User: What is the target, and where does the binder sit?

Expert: It is a bacterial addiction module antidote protein of the HigA family. The site is mostly helical, with hydrophobic patches among charged residues, and a 68-residue minibinder lays two helices against it.

User: Here are the sequences.

Target: MAISLPTQHMLHPGEILSEIYMKDRGLNQSSLAEALGCQPRKINEIVNGKRGISAEFAIALAAYFNTSAQMWVRLQADYDLFLAMQKVTA

Starting binder: MSRLERLERRAERIRRMMVEVDEAFEGWMRRSREAGNESMLEALKDAKAEVMANLRRRLEEVEREIAQ

Here is the predicted structure of the unmutated complex.
């Protein structure tokens, strides 16, 4: 059997935000944006992997969801690094 | 709905969320392992532990109230 490596299946931390934290609280993108005082487009882009989680936004998420900010920063950094490594070796 | 029924519904919801969280993280860790992203795999293990610890604390609190 041939094994196919799905390198395009990189996890963006926005998926964790939507599938764990927003789902736990019954939040949609608009209600989270309102709670954080940001535009819904920002939440939409993060959830869809089109925008990264900045350190400042990680602090806001940590305060709202009662997590560590380090969790968000680390997940984003690992995503960014792996993506960059894929481009170097392409 | 009675106090006990409300508490039991909360506990069941937390248990269901714990199952869903476990399944989601297992899937994400599998994707990261297959992609060779060991750093993300370790970050996911730590994130899972943090989420589950939070849910476990919430469940234990509800279970204590039920036992009273």
């Amino acid at each position: 059997m041939a094994i196919s490596l799905p390198t395009q299946h990189m996890l963006h931390p926005g998926e964790i935000l939507s599938e764990i934290y927003m789902k736990d609280r019954g939040l949609n993108q608009s209600s989270l944006a309102e709670a954080l005082g940001c535009q819904p487009r920002k939440i939409n882009e993060i959830v869809n992997g089109k925008r990264g989680i900045s350190a400042e936004f990680a602090i806001a998420l940590a305060a709202y969801f009662n997590t560590s900010a380090q969790m968000w920063v680390r997940l984003q950094a690992d995503y960014d690094l792996f993506l960059a490594m894929q481009k170097v070796t392409a | 709905m009675s106090r006990l029924e409300r508490l039991e519904r909360r506990a069941e919801r937390i248990r269901r969320m714990m199952v869903e969280v476990d399944e989601a993280f297992e899937g994400w860790m599998r994707r990261s392992r297959e992609a060779g992203n060991e750093s993300m795999l370790e970050a996911l293990k730590d994130a899972k532990a943090e989420v589950m610890a939070n849910l476990r604390r919430r469940l234990e609190e509800v279970e204590r109230e039920i036992a009273q």

How are candidates judged?

Expert: Each is made from the current lead and compared with it. All structures and effects on binding come from computation, not experiment.

User: How does Ala43→Leu affect the bound state? The binder's alanine, in its second helix, touches target Arg74.

Expert: The bound state is predicted to be stabilised, making this the current lead. Leucine keeps that contact and reaches target Leu75, probably burying more hydrophobic surface.

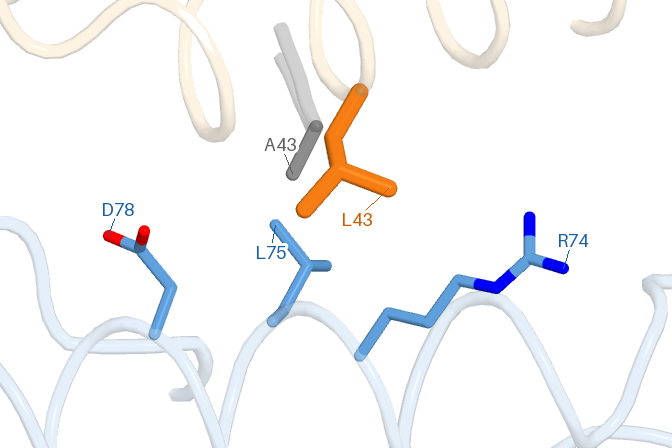
Ala43→Leu, with the old side chain gray, the new one orange, and target Arg74, Leu75 and Asp78 blue. Throughout, dashed lines are the polar contacts of just the one model drawn; the description keeps to bonds found in a majority of the models.

User: What does Trp28→Tyr/Leu43→Met do to recognition? The first-helix tryptophan lies against target Leu11, Glu15, Ile16, Glu19 and Ile20, hydrogen-bonding to Glu15; the leucine meets target Arg74 and Leu75.

Expert: Predicted recognition suffers greatly, and no reliable pose emerges. Tyrosine may cover too little of the tryptophan's patch, though either mutation could be responsible.

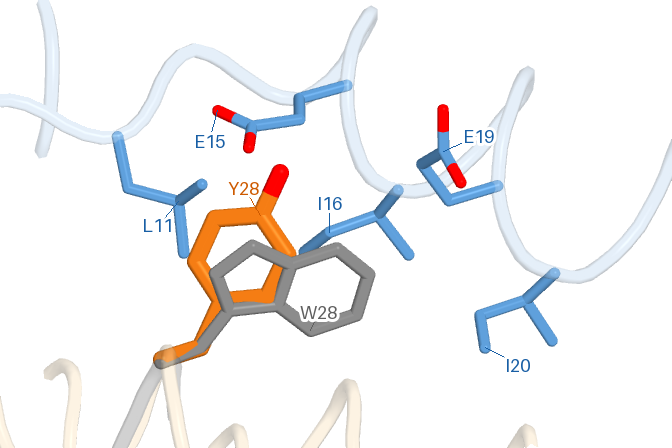
Trp28→Tyr, overlaid on the earlier pose, beside target Leu11, Glu15 and Ile20.

User: Would Met17→His/Trp28→Val make a stronger or weaker binder? Besides the tryptophan, it replaces a first-helix methionine touching target Ile20, Lys23 and Asp24.

Expert: Far weaker in the prediction, with no dependable placement. Valine is much smaller than tryptophan and histidine more polar than methionine, so both may sacrifice packing.

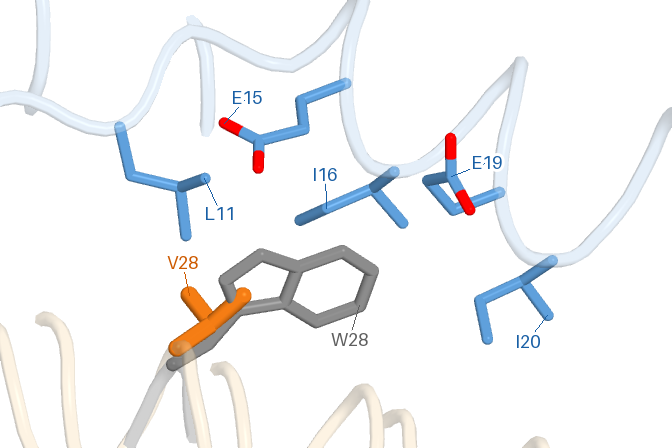
Trp28→Val, overlaid on the earlier pose, near target Leu11, Ile16 and Ile20.

User: Does Met17→His/Trp28→Leu, changing the same contacts, hold the target more firmly than the current lead?

Expert: No, far less firmly, as modelled, and the pose is uncertain. Leucine suits a helix but lacks tryptophan's broad ring and hydrogen-bond donor, which may matter alongside the histidine.

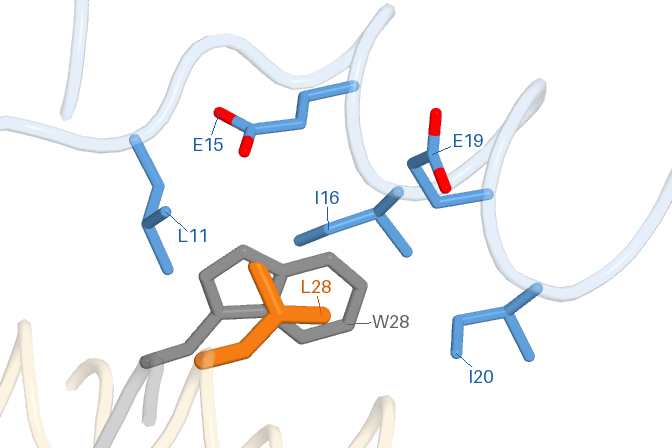
Trp28→Leu among target Leu11, Glu15, Ile16, Glu19 and Ile20.

User: How would you characterise the bound state with Leu43→Glu/Leu55→Arg? Binder Leu43 rests on target Arg74 and Leu75, while binder Leu55, further along the helix, grazes target Asp24.

Expert: It is computed to be greatly destabilised. The new arginine forms a salt bridge with target Asp24, but the glutamate loses target Leu75 and sits near target Asp78. Lost packing and repulsion between negative charges plausibly outweigh the bridge.

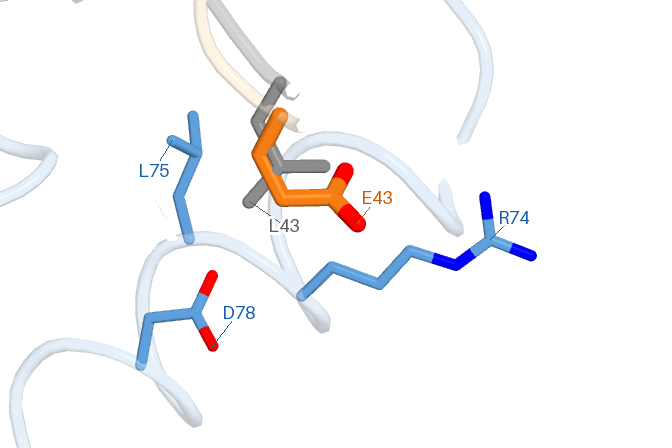
Leu43→Glu beside target Arg74, Leu75 and Asp78.

User: Can you explain how Trp28→Tyr/Ser39→Ala affects recognition? The tryptophan spans the patch around target Ile16; the second-helix serine only brushes target Asp78.

Expert: Recognition is expected to suffer badly, with no trustworthy pose. Both candidates carrying this tyrosine fare poorly, which casts suspicion on it without isolating it.

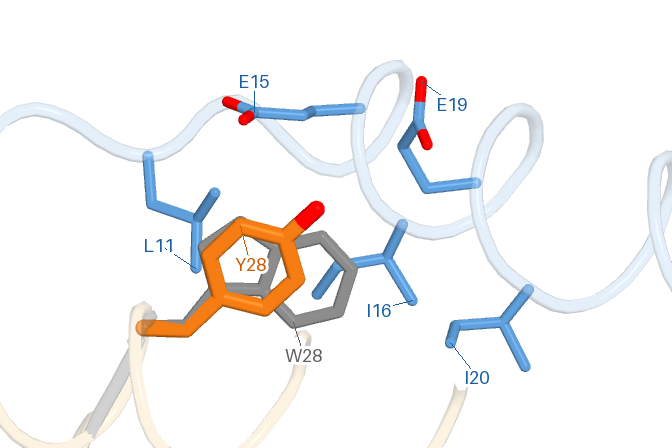
Trp28→Tyr, superimposed on the earlier pose, with target Glu15, Ile16 and Glu19.

User: Is the binder stronger or weaker with Arg31→Lys? This first-helix arginine forms a salt bridge with target Glu15 and hydrogen-bonds to the backbone of target Met10.

Expert: Neither; predicted binding is comparable, and the current lead stays. Lysine gives up both interactions and leans on target His9, suggesting that they are not essential.

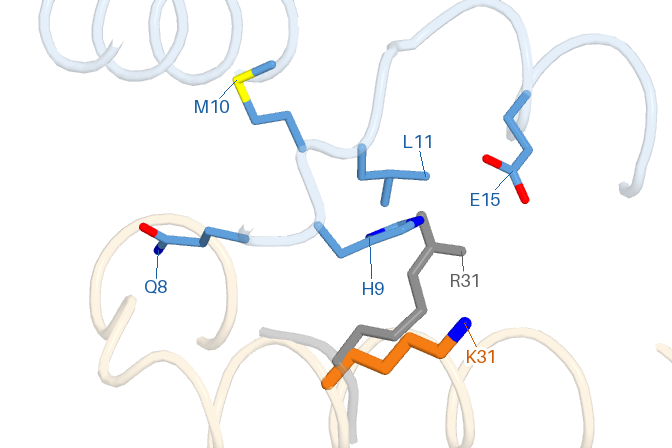
Arg31→Lys near target His9, Met10 and Glu15.

User: Is the target held more firmly with Met17→Leu/Arg58→Ile? The methionine contacts target Ile20, Lys23 and Asp24, and the second-helix arginine pairs with that same aspartate.

Expert: No, much less firmly by prediction, with no settled pose. Isoleucine cannot form the salt bridge, and branched leucine may fit less well than flexible methionine.

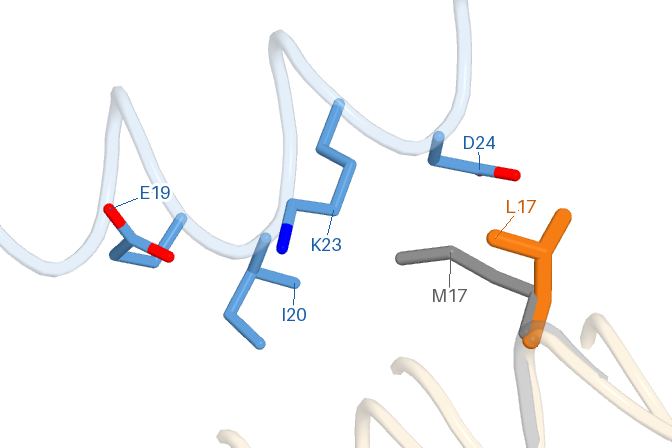
Met17→Leu, overlaid on the earlier pose, beside target Ile20, Lys23 and Asp24.

User: What happens to the bound state with Arg31→Pro/Arg58→Trp? These arginines pair with target Glu15 and Asp24, respectively.

Expert: The modelled complex is severely destabilised, and its geometry is uncertain. Both positive charges disappear, and proline probably disturbs the first helix because it cannot donate a backbone hydrogen bond.

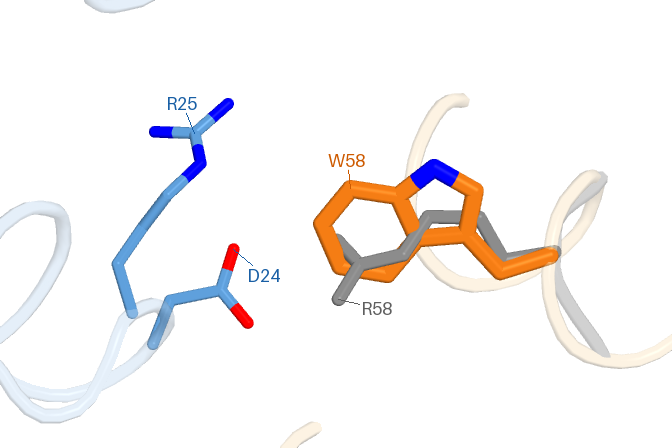
Arg58→Trp, placed on the earlier pose, near target Asp24 and Arg25.

User: How does recognition respond to Met40→Asn/Leu43→Val? The second-helix methionine touches target Leu11, Leu75 and Asp78; the leucine touches target Arg74 and Leu75.

Expert: It suffers greatly in the prediction. Valine keeps the leucine's partners and adds target Asp78, while asparagine meets target Met10 and Asp78 but neither target leucine. Losing methionine's hydrophobic reach is a plausible cause, though valine also suits helices less well.

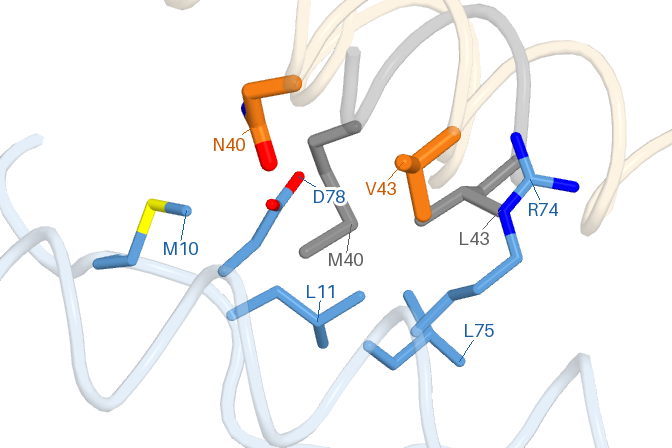
Met40→Asn/Leu43→Val with target Met10, Leu11, Arg74, Leu75 and Asp78.

User: Would you call Ala35→Ser/Asn37→Lys stronger or weaker? The first-helix alanine touches target His9, and the asparagine, in the binder's loop, hydrogen-bonds to target Asp78.

Expert: Much weaker, as computed, with no reliable placement. Lysine might seem suited to an aspartate, but this turn may need asparagine's shorter reach. The serine could also contribute.

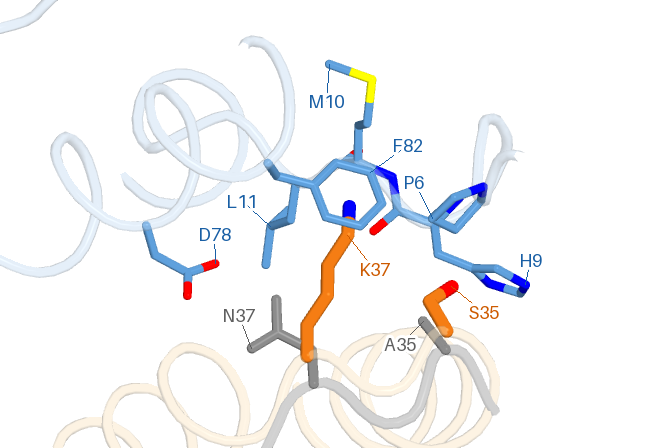
Ala35→Ser/Asn37→Lys, overlaid on the earlier pose, near target His9, Asp78 and Phe82.

User: Does Phe25→Met/Leu43→Gly give a firmer hold? The first-helix phenylalanine rests on target Ile20, and the leucine on target Arg74 and Leu75.

Expert: No, the predicted hold is far looser, without a convincing pose. Glycine removes the side chain and tends to loosen helices, while methionine may be a poor substitute for a flat ring.

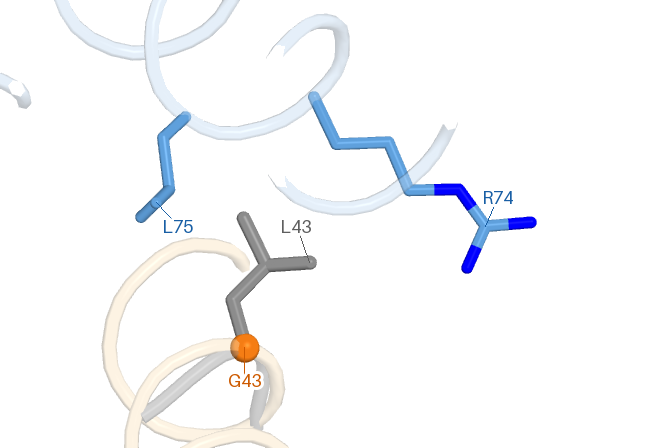
Leu43→Gly, superimposed on the earlier pose, beside target Arg74 and Leu75.

User: What is the impact of Trp28→His alone on the bound state? It replaces the ring lying across target Leu11, Ile16 and Ile20 and bonding to target Glu15.

Expert: Strong destabilisation is predicted, with no dependable pose. Here the effect belongs to one position. Histidine can also donate a hydrogen bond, so tryptophan's large hydrophobic face is probably what counts.

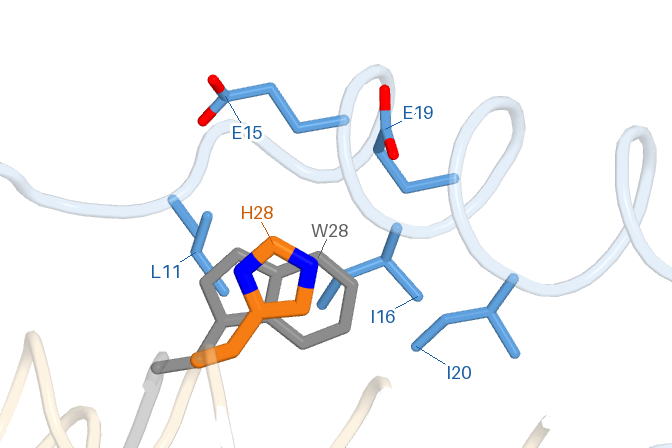
Trp28→His among target Leu11, Glu15, Ile16, Glu19 and Ile20.

User: I wonder how Arg13→His/Glu60→Ala affects recognition. Neither original residue, one on each binder helix, has a steady target contact.

Expert: Predicted recognition improves, and this becomes the current lead. Histidine nestles against target Asp24, hydrogen-bonding to its side chain and backbone, while the alanine makes no lasting contact. Binder Leu43 also gains target Asp78. The new bonds are a likely explanation, but neither mutation is tested alone.

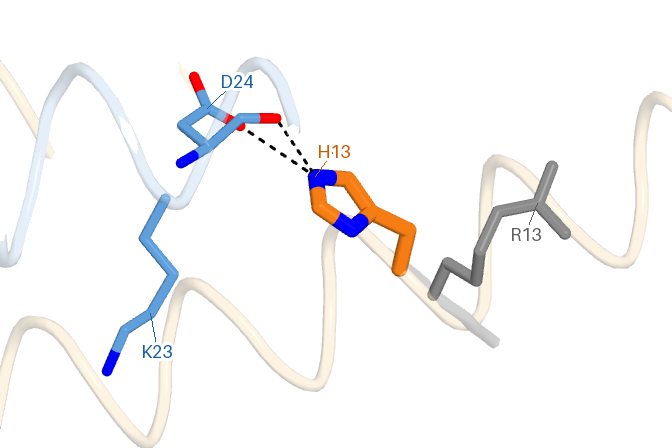
Arg13→His beside target Lys23 and Asp24.

User: Would Phe25→Tyr, changing the ring against target Ile20, strengthen or weaken binding?

Expert: It is expected to weaken it sharply, and the pose is unresolved. Only a hydroxyl is added, so the position may lack room or a partner for a polar group.

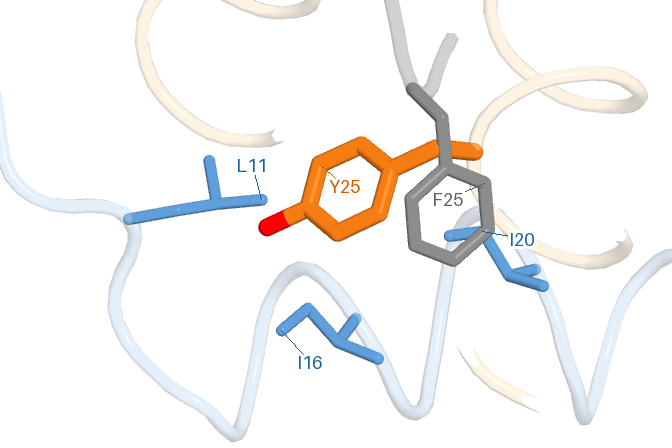
Phe25→Tyr near target Leu11, Ile16 and Ile20.

User: I'm curious whether Met29→Phe/Val51→Ala leaves the target more firmly bound. The first-helix methionine has no steady target contact; the second-helix valine meets target Ile20 and Tyr21.

Expert: Yes, more firmly in the prediction, so both mutations join the current lead. Alanine only skims those residues and phenylalanine makes no regular target contact, so their own contacts don't explain the gain. The helices may settle differently: binder Arg31 gains a hydrogen bond to the backbone of target His9, and binder Glu50 gains one to target Ser68, plus contact with target Met71.

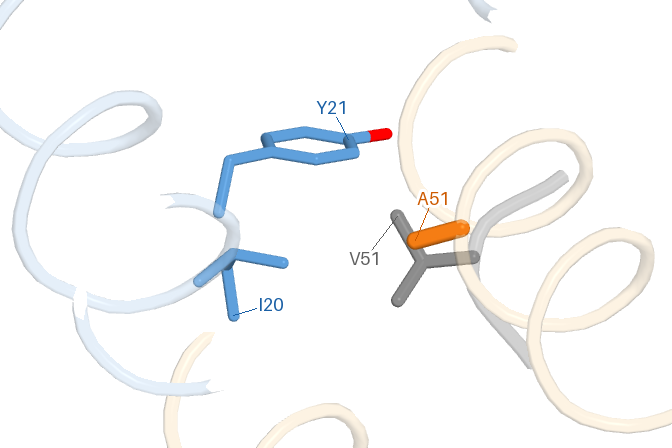
Val51→Ala beside target Ile20 and Tyr21.

User: How does the bound state fare with Ala47→Leu/Ala51→Gly? On the second helix, the former alanine touches target Met71, and the latter skims target Ile20 and Tyr21.

Expert: It is greatly destabilised, as modelled. Leucine adds target Ile16, but glycine has no steady contact, and binder His13 and Arg31 each lose a hydrogen bond. Extra bulk may shift the binder, or glycine may soften the helix.

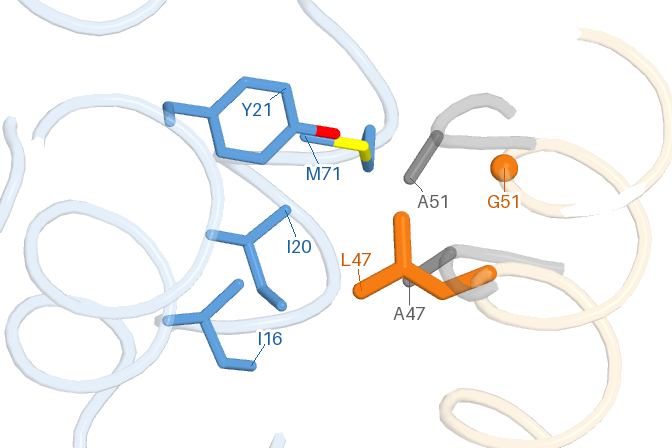
Ala47→Leu/Ala51→Gly with target Ile16, Ile20, Tyr21 and Met71.

User: Which candidate ranks best overall?

Expert: The one carrying Arg13→His/Met29→Phe/Ala43→Leu/Val51→Ala/Glu60→Ala. Its predicted binding is far better than the starting binder's, and its interface is modelled with confidence.

Its sequence: MSRLERLERRAEHIRRMMVEVDEAFEGWFRRSREAGNESMLELLKDAKAEAMANLRRRLAEVEREIAQ

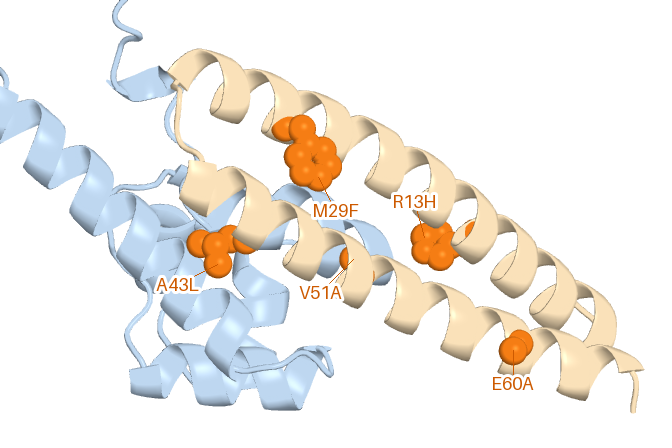
The whole final complex, with the target pale blue, the binder pale orange, and side chains differing from the start as orange spheres.

User: What does this target want from a binder?

Expert: The predictions favor hydrophobic cover of two patches. Around target Leu11, Ile16 and Ile20, they favor binder Trp28 and Phe25, each backed by a single mutation. Around target Leu75, they favor binder Leu43 over alanine and, less certainly, a long nonpolar side chain such as Met40.

At the edges, the favored binder offers polar partners: its His13 and Arg58 for target Asp24, and its Asn37 for target Asp78. It also keeps alanines at positions 47 and 51. The evidence for all of these comes from paired mutations. Binder position 31 accepts either arginine or lysine.

The predictions argue most directly against shrinking binder Trp28 or adding a hydroxyl to binder Phe25. More tentatively, they discourage negative charge beside target Asp78, polar replacements for the binder's interface methionines, and proline or glycine within its helices.